Mutating a helical minibinder against a Campylobacter tRNA-dihydrouridine synthase

The starting design was a 93-residue minibinder that laid its third and fourth helices against a largely helical target, possibly a single domain, from the tRNA-dihydrouridine synthase of an uncultured Campylobacter species.

Target: EIKTGERASDALKREVVLYHFSQMLSHYGSHGVAIFRKHLHEYSKGRENAASFREQINHVTTESEMTRLIEKFFS

Starting design: PNAASVLREFRSILRKARREAIKAGNTRAARQFRELINSKEIEQLIKRLFKFLKKDYKGLSEEEAEIEANILRTAILPYARALVAEVLAENAN

The predicted pose of the binder on its target:
Amino acid sequence: EIKTGERASDALKREVVLYHFSQMLSHYGSHGVAIFRKHLHEYSKGRENAASFREQINHVTTESEMTRLIEKFFS
Amino acid sequence: PNAASVLREFRSILRKARREAIKAGNTRAARQFRELINSKEIEQLIKRLFKFLKKDYKGLSEEEAEIEANILRTAILPYARALVAEVLAENAN
């Protein structure tokens, strides 16, 4: 199915967020998880359930759990 | 890189694909590429992604902002190529 401009834009944002996180992990190691929380705050602005998302990521310390939350929120 | 240059590169990829679709007689693909080229949602997203990298907004140094801008470009441009492949696959035959 061909994505509309809106669907393509949402998918692009999701790809950018995941790639940005992977680069933070590459540069900072496990510390990248906590550092990336501030970037996720900015990426989440304006989306439904952003406050719940921010509360969830405050408890996350692992790459795998953060990736899961990002994929769910930016689906 | 900045929002304007990355958006220009993004659109250039799509415009090249549109020209090739037209040459091949693939009018459905050509129309879909035009819609993506003109997407206000994609334009606004790219502009917004680069806007929050500004030093005053994010507190990043000039060097940190440039590193993160390159990260964004590296993420964004391959996505344009993925869109081309998807449109062509969906309109094959």

On binder helix 3, E41, I42 and L45 gathered around target S9, with L45 also reaching target L12 and K13. Further along, L49 met target V16 and Y43, and F52 met target E42 and Y43. On binder helix 4, E68 hydrogen-bonded to target H20, while I71, T74 and A75 surrounded target Y19. Binder Y79 lay against target A11, L12 and E15 and hydrogen-bonded to the backbone of target A8.

Every structure and binding effect here came from a prediction model, so each is a plausible estimate and none is a measurement. All mutations were in the binder, and each round was built on and compared with the current lead.

Round 1. P78→K, in helix 4, increased predicted affinity. Neither residue made a steady contact with the target, so the gain may have come from within the binder: proline lacks the amide hydrogen that a helix needs, and lysine supplies it. This became the current lead.

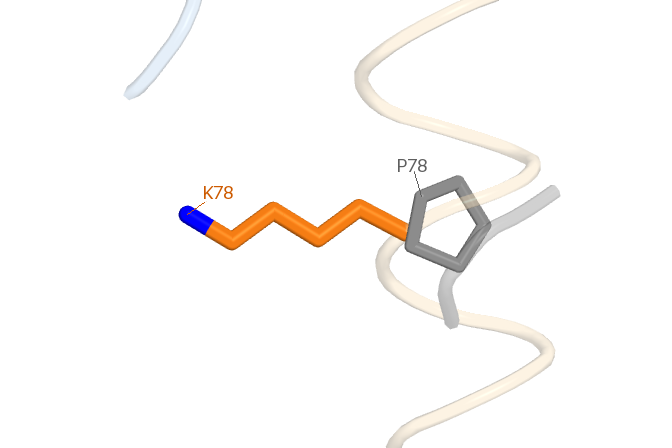
P78→K, with the old side chain gray and the new one orange; target residues, blue in the close-ups, are too distant to appear here. Here and below, any dashes link polar atoms that lie close in one sampled model; only those that persist from model to model count as bonds in the text.

Round 2. D56→L with A75→G left computed binding about level. At the end of helix 3, leucine reached target K38 and H39, where aspartate had made no steady contact, and neighboring K55 gained a salt bridge to target E42. Glycine, however, only grazed target V16 and Y19, which alanine had rested on. A gain and a loss may have canceled, and neither mutation was kept.

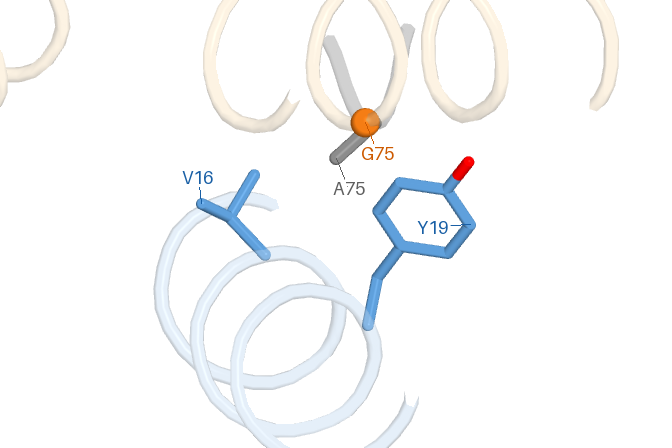
A75→G beside target V16 and Y19.

Round 3. With A75→G and Y79→F together, computed binding went down. Glycine again gave up most of the contact with target V16 and Y19. Phenylalanine stayed on target A11 and L12 and touched E15, but had no hydroxyl to bond to the target A8 backbone. The pair was dropped.

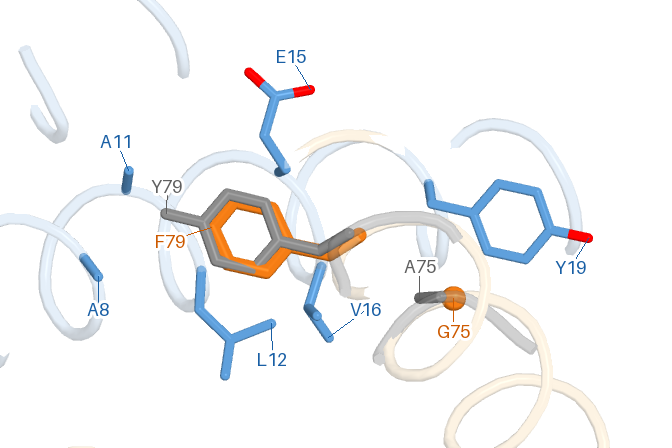
Y79→F and A75→G with target A8, A11, L12, E15, V16 and Y19.

Round 4. F52→I alone decreased predicted affinity sharply. Like the ring it replaced, isoleucine lay against target E42. Binder K55 gained its salt bridge but approached target K45, binder R48 neared the similarly positive target K13, and binder Y79 lost its hydrogen bond. These shifts did not clearly explain so large a drop. F52 stayed.

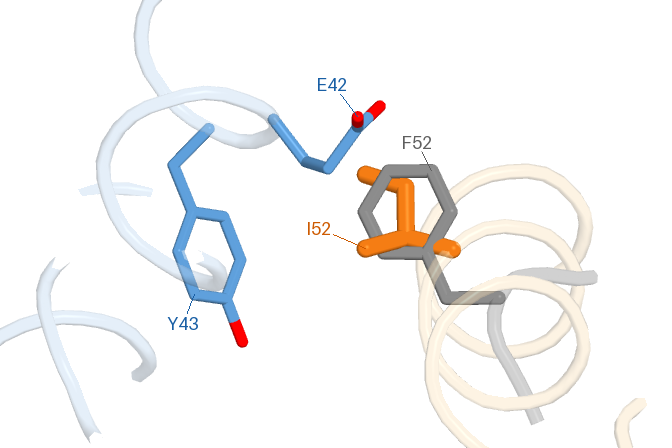
F52→I near target E42 and Y43.

Round 5. Y79→F by itself sent computed binding down. The ring touched target A8, A11, L12 and E15, but the hydrogen bond to A8 was gone. In this background the extra packing apparently could not replace it, and tyrosine was retained.

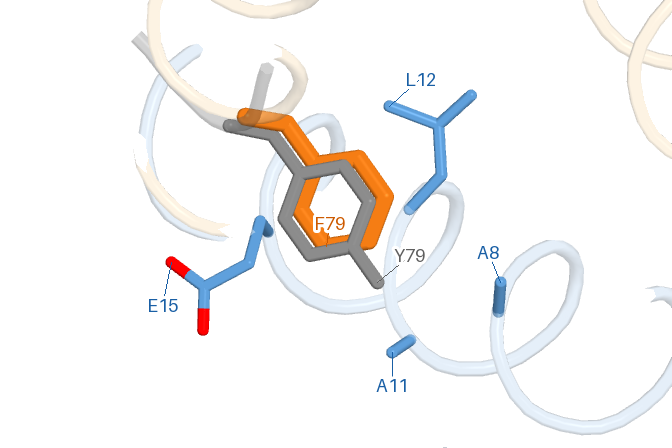
Y79→F among target A8, A11, L12 and E15.

Round 6. I42→Y plus I67→Q brought a large decrease in predicted affinity. Binder I42 had sat on target S9, while I67 had no steady partner. The model could no longer place the binder with confidence, so there were no new contacts to interpret, and both mutations were discarded.

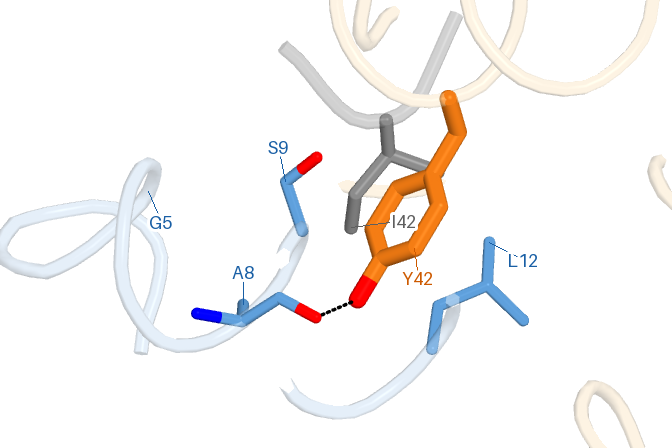
I42→Y near target G5, A8, S9 and L12.

Round 7. Computed binding went down steeply with E41→M and L45→H. Methionine kept the contact with target E6 but lost the backbone hydrogen bond to target S9. Histidine still met target L12 and K13 but came off S9, as did binder I42. Losing this hold on the serine was a plausible cause, though the two mutations could not be separated. Neither was kept.

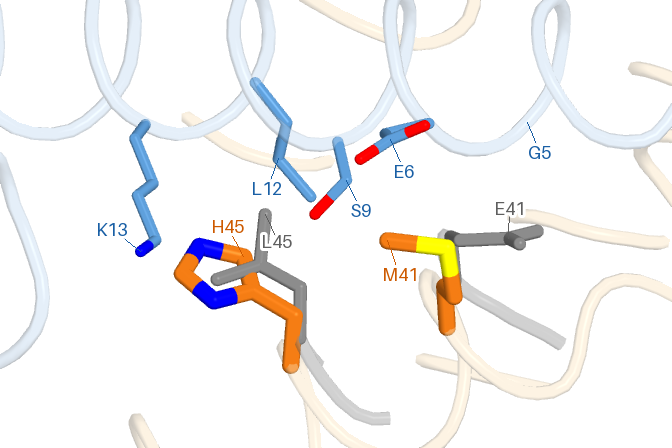
L45→H and E41→M with target G5, E6, S9, L12 and K13.

Round 8. E68→D and E90→I decreased predicted affinity substantially. In the current lead, binder E68 hydrogen-bonded to target H20 and H39. Aspartate, one carbon shorter, made neither bond and only brushed target H20 and M24, while I90 scarcely reached target I2. The lost reach seemed the likelier culprit, although it was not tested alone. The lead stood.

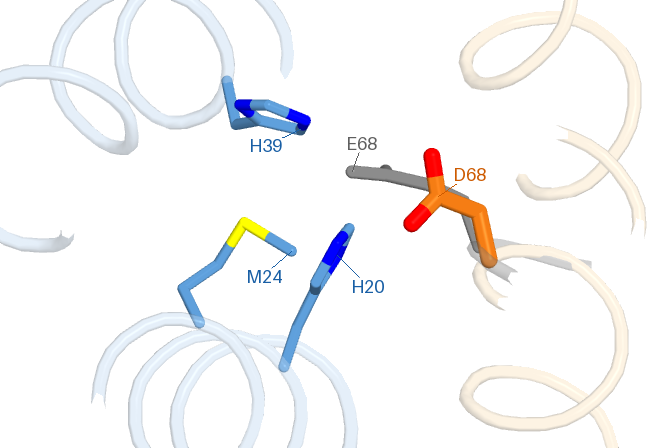
E68→D near target H20, M24 and H39.

Round 9. When F52→I was combined with D56→L, computed binding went up. Binder I52 now met target E42 and Y43, L56 covered target K38, H39 and E42, and K55 formed its salt bridge to E42. Since F52→I alone had been costly, L56 made the difference in this pairing, probably by adding nonpolar contact and removing a negative charge near target E42. Both mutations entered the current lead.

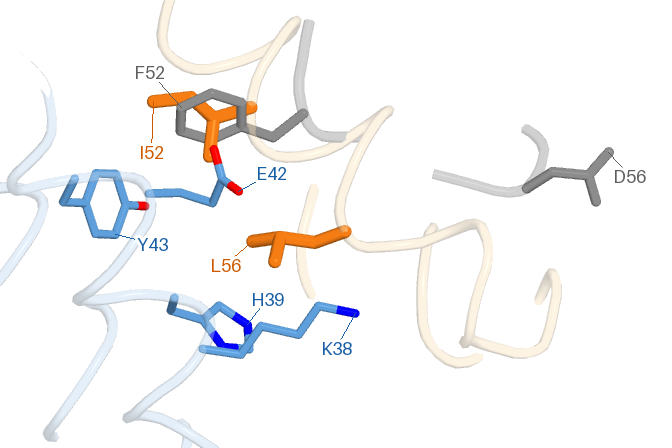
F52→I and D56→L with target K38, H39, E42 and Y43.

Round 10. I42→Y, now on its own, decreased predicted affinity. Tyrosine lay on target A8 and L12 instead of S9. Binder E41 lost its contact with target E6 and its hydrogen bond to S9, and the K55 salt bridge also went. The ring seemed too bulky to preserve the local fit, so I42 remained.

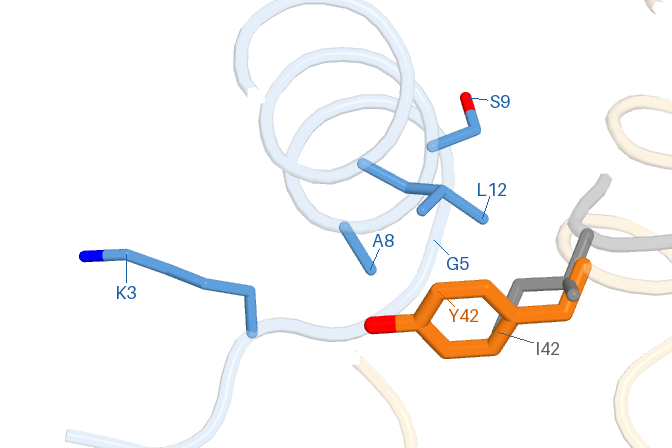
I42→Y beside target G5, A8, S9 and L12.

Round 11. A75→G and Y79→F, tried again on the lead carrying I52 and L56, increased predicted affinity. Locally the changes resembled round 3: glycine hardly touched target V16 and Y19, and phenylalanine lay on target A11, L12 and E15 without the A8 hydrogen bond. Binder L49 also left target V16. The contacts did not explain the reversal, though the altered helix 3 may have let helix 4 settle differently. The pair joined the current lead.

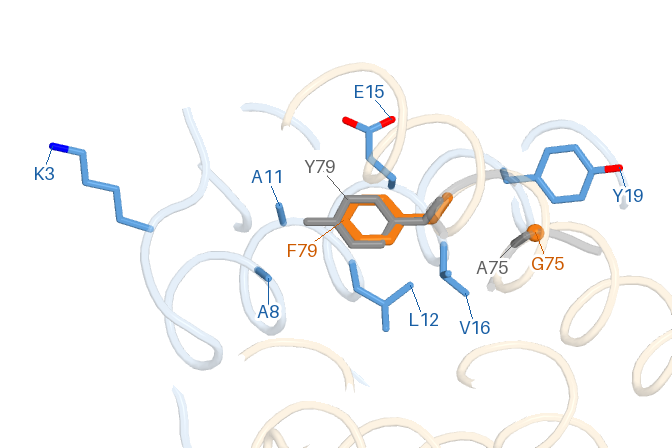
Y79→F and A75→G with target A8, A11, L12, E15, V16 and Y19.

Round 12. G75→M sent computed binding far down. Methionine made contact with target E15, V16 and Y19, where glycine had offered almost nothing, but binder E68 lost its hydrogen bond to target H39 and its packing against H39 and M24. The long side chain probably acted as a wedge under helix 4. Glycine stayed.

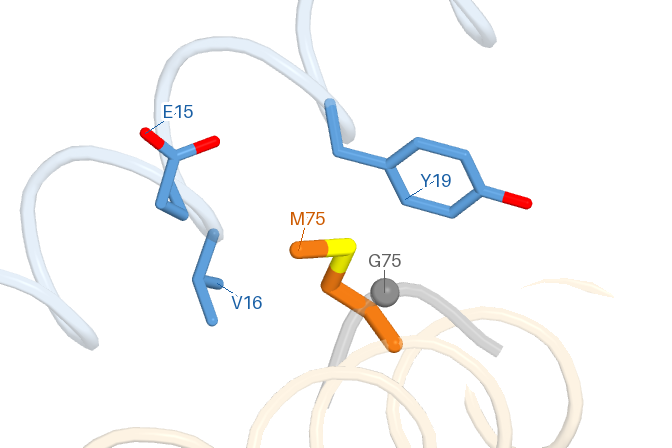
G75→M against target E15, V16 and Y19.

Round 13. Predicted affinity was essentially unchanged by L45→R with L53→Y. Arginine kept leucine's contacts with target S9, L12 and K13, adding hydrogen bonds to S9 and a salt bridge to target D10. However, its charge sat near target K13, and the binder's K55 salt bridge was lost. L53 had only skimmed target H20, and tyrosine found no steady partner. The pair was not adopted.

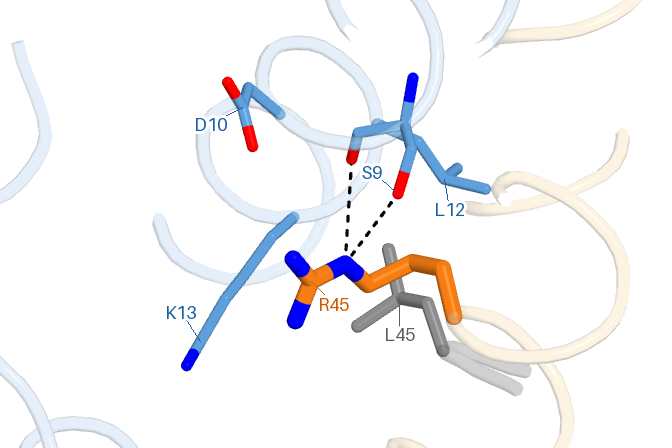
L45→R with target S9, D10, L12 and K13.

Round 14. L56→D together with L72→Y decreased predicted affinity heavily. Aspartate gave up the contacts with target K38 and H39 and put a negative charge near target E42, while binder K55 lost its salt bridge and I52 left target Y43. Tyrosine pressed on target V16, H20 and Y43, which L72 had only grazed, and hydrogen-bonded to Y43. The result fitted the value of L56 in round 9, but the larger ring may also have hurt. Both were rejected.

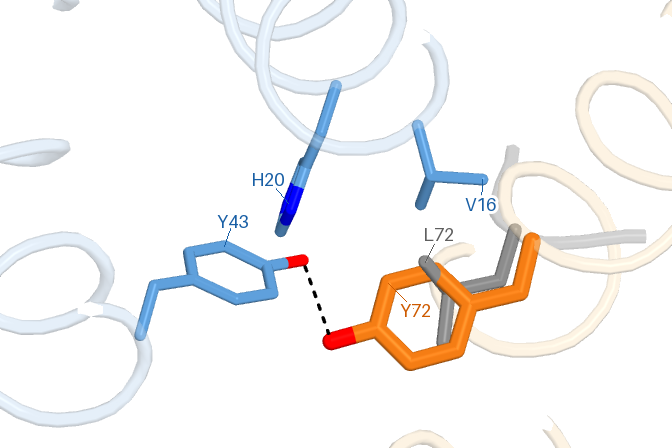
L72→Y among target V16, H20 and Y43.

Round 15. With G75→L, computed binding went down sharply. Leucine rested on target V16 and Y19, and binder E68 lost the same contacts with target M24 and H39 as in round 12. Two different large side chains doing this suggested that there was little room here, and G75 was retained.

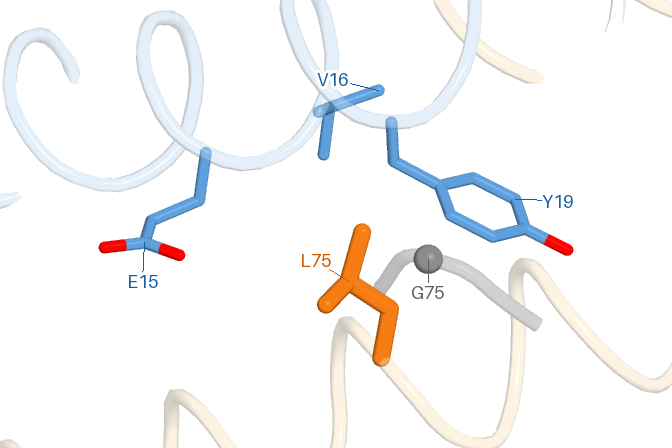
G75→L beside target E15, V16 and Y19.

Round 16. Q32→Y and I71→N produced a large decrease in predicted affinity. In helix 2, tyrosine reached target T4, where glutamine had made no steady contact. Asparagine kept I71's contacts with target Y19 and Q23 but lost H20, and binder E68 lost its bond to target H39. A small polar residue probably covered these rings less well, though that effect was not isolated. The lead was unchanged.

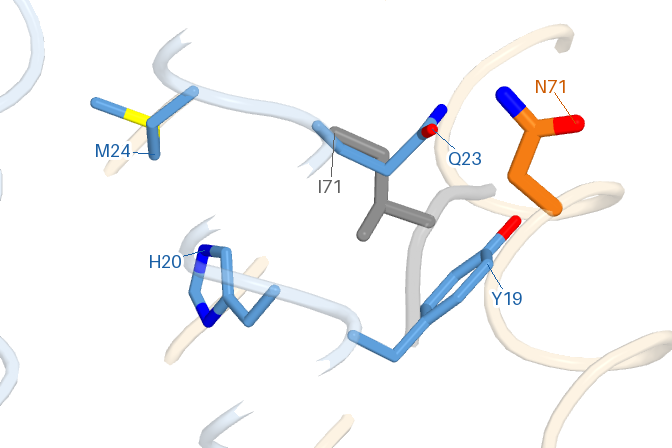
I71→N with target Y19, H20, Q23 and M24.

Round 17. L45→Y drove computed binding far down. Tyrosine kept target L12 and K13 but left S9, and binder E41 lost its hydrogen bond to that serine. Taken with the histidine and arginine variants, this suggested that a flexible chain could stay on S9 where a rigid ring could not. Leucine remained.

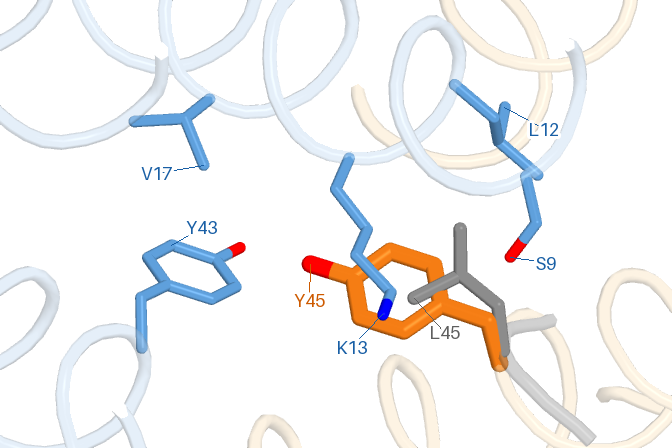
L45→Y near target S9, L12, K13 and Y43.

Round 18. Predicted affinity decreased with I42→F and E90→A. Phenylalanine kept target S9 and added A8 and L12, and alanine met target I2, where glutamate had no steady contact. The only loss was binder K55 packing on target E42, so the contacts gave little explanation, although an aromatic at binder position 42 had also fared poorly in round 10. Neither mutation was kept.

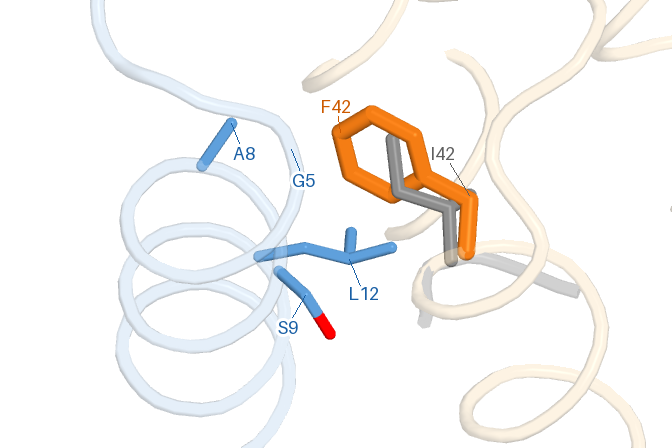
I42→F with target G5, A8, S9 and L12.

The best design overall came from round 11 and carried F52→I, D56→L, A75→G, P78→K and Y79→F. Its predicted affinity was far above that of the start, and its interface was modeled with confidence.

Final design: PNAASVLREFRSILRKARREAIKAGNTRAARQFRELINSKEIEQLIKRLFKILKKLYKGLSEEEAEIEANILRTGILKFARALVAEVLAENAN

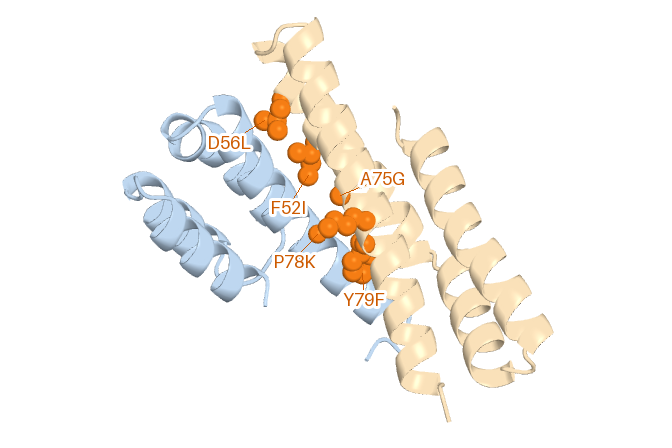
The final complex, with the target pale blue, the binder pale orange and the side chains that differ from the start as orange spheres.

For this target, the predictions favored a helix 3 held at both ends. Around target S9, that meant binder E41 with aliphatic I42 and L45, and no aromatic at 42 or 45. At the other end, L49 and I52 lay on target Y43, K55 paired with target E42, and nonpolar L56 covered target K38 and H39. Isoleucine at 52 was favored only alongside that leucine, which was preferred to aspartate.

On helix 4, the predictions favored the full reach of E68 toward target H20 and H39, and hydrophobic I71 beside T74 on target Y19, although 68 and 71 were changed only in paired mutations. Binder position 75 needed to stay small, position 78 did better with lysine than proline, and position 79 supplied an aromatic ring over target A11, L12 and E15. G75 with F79 helped only once I52 and L56 were present. The main thing to avoid was bulk that added local contacts while loosening the hold on target S9 or H39.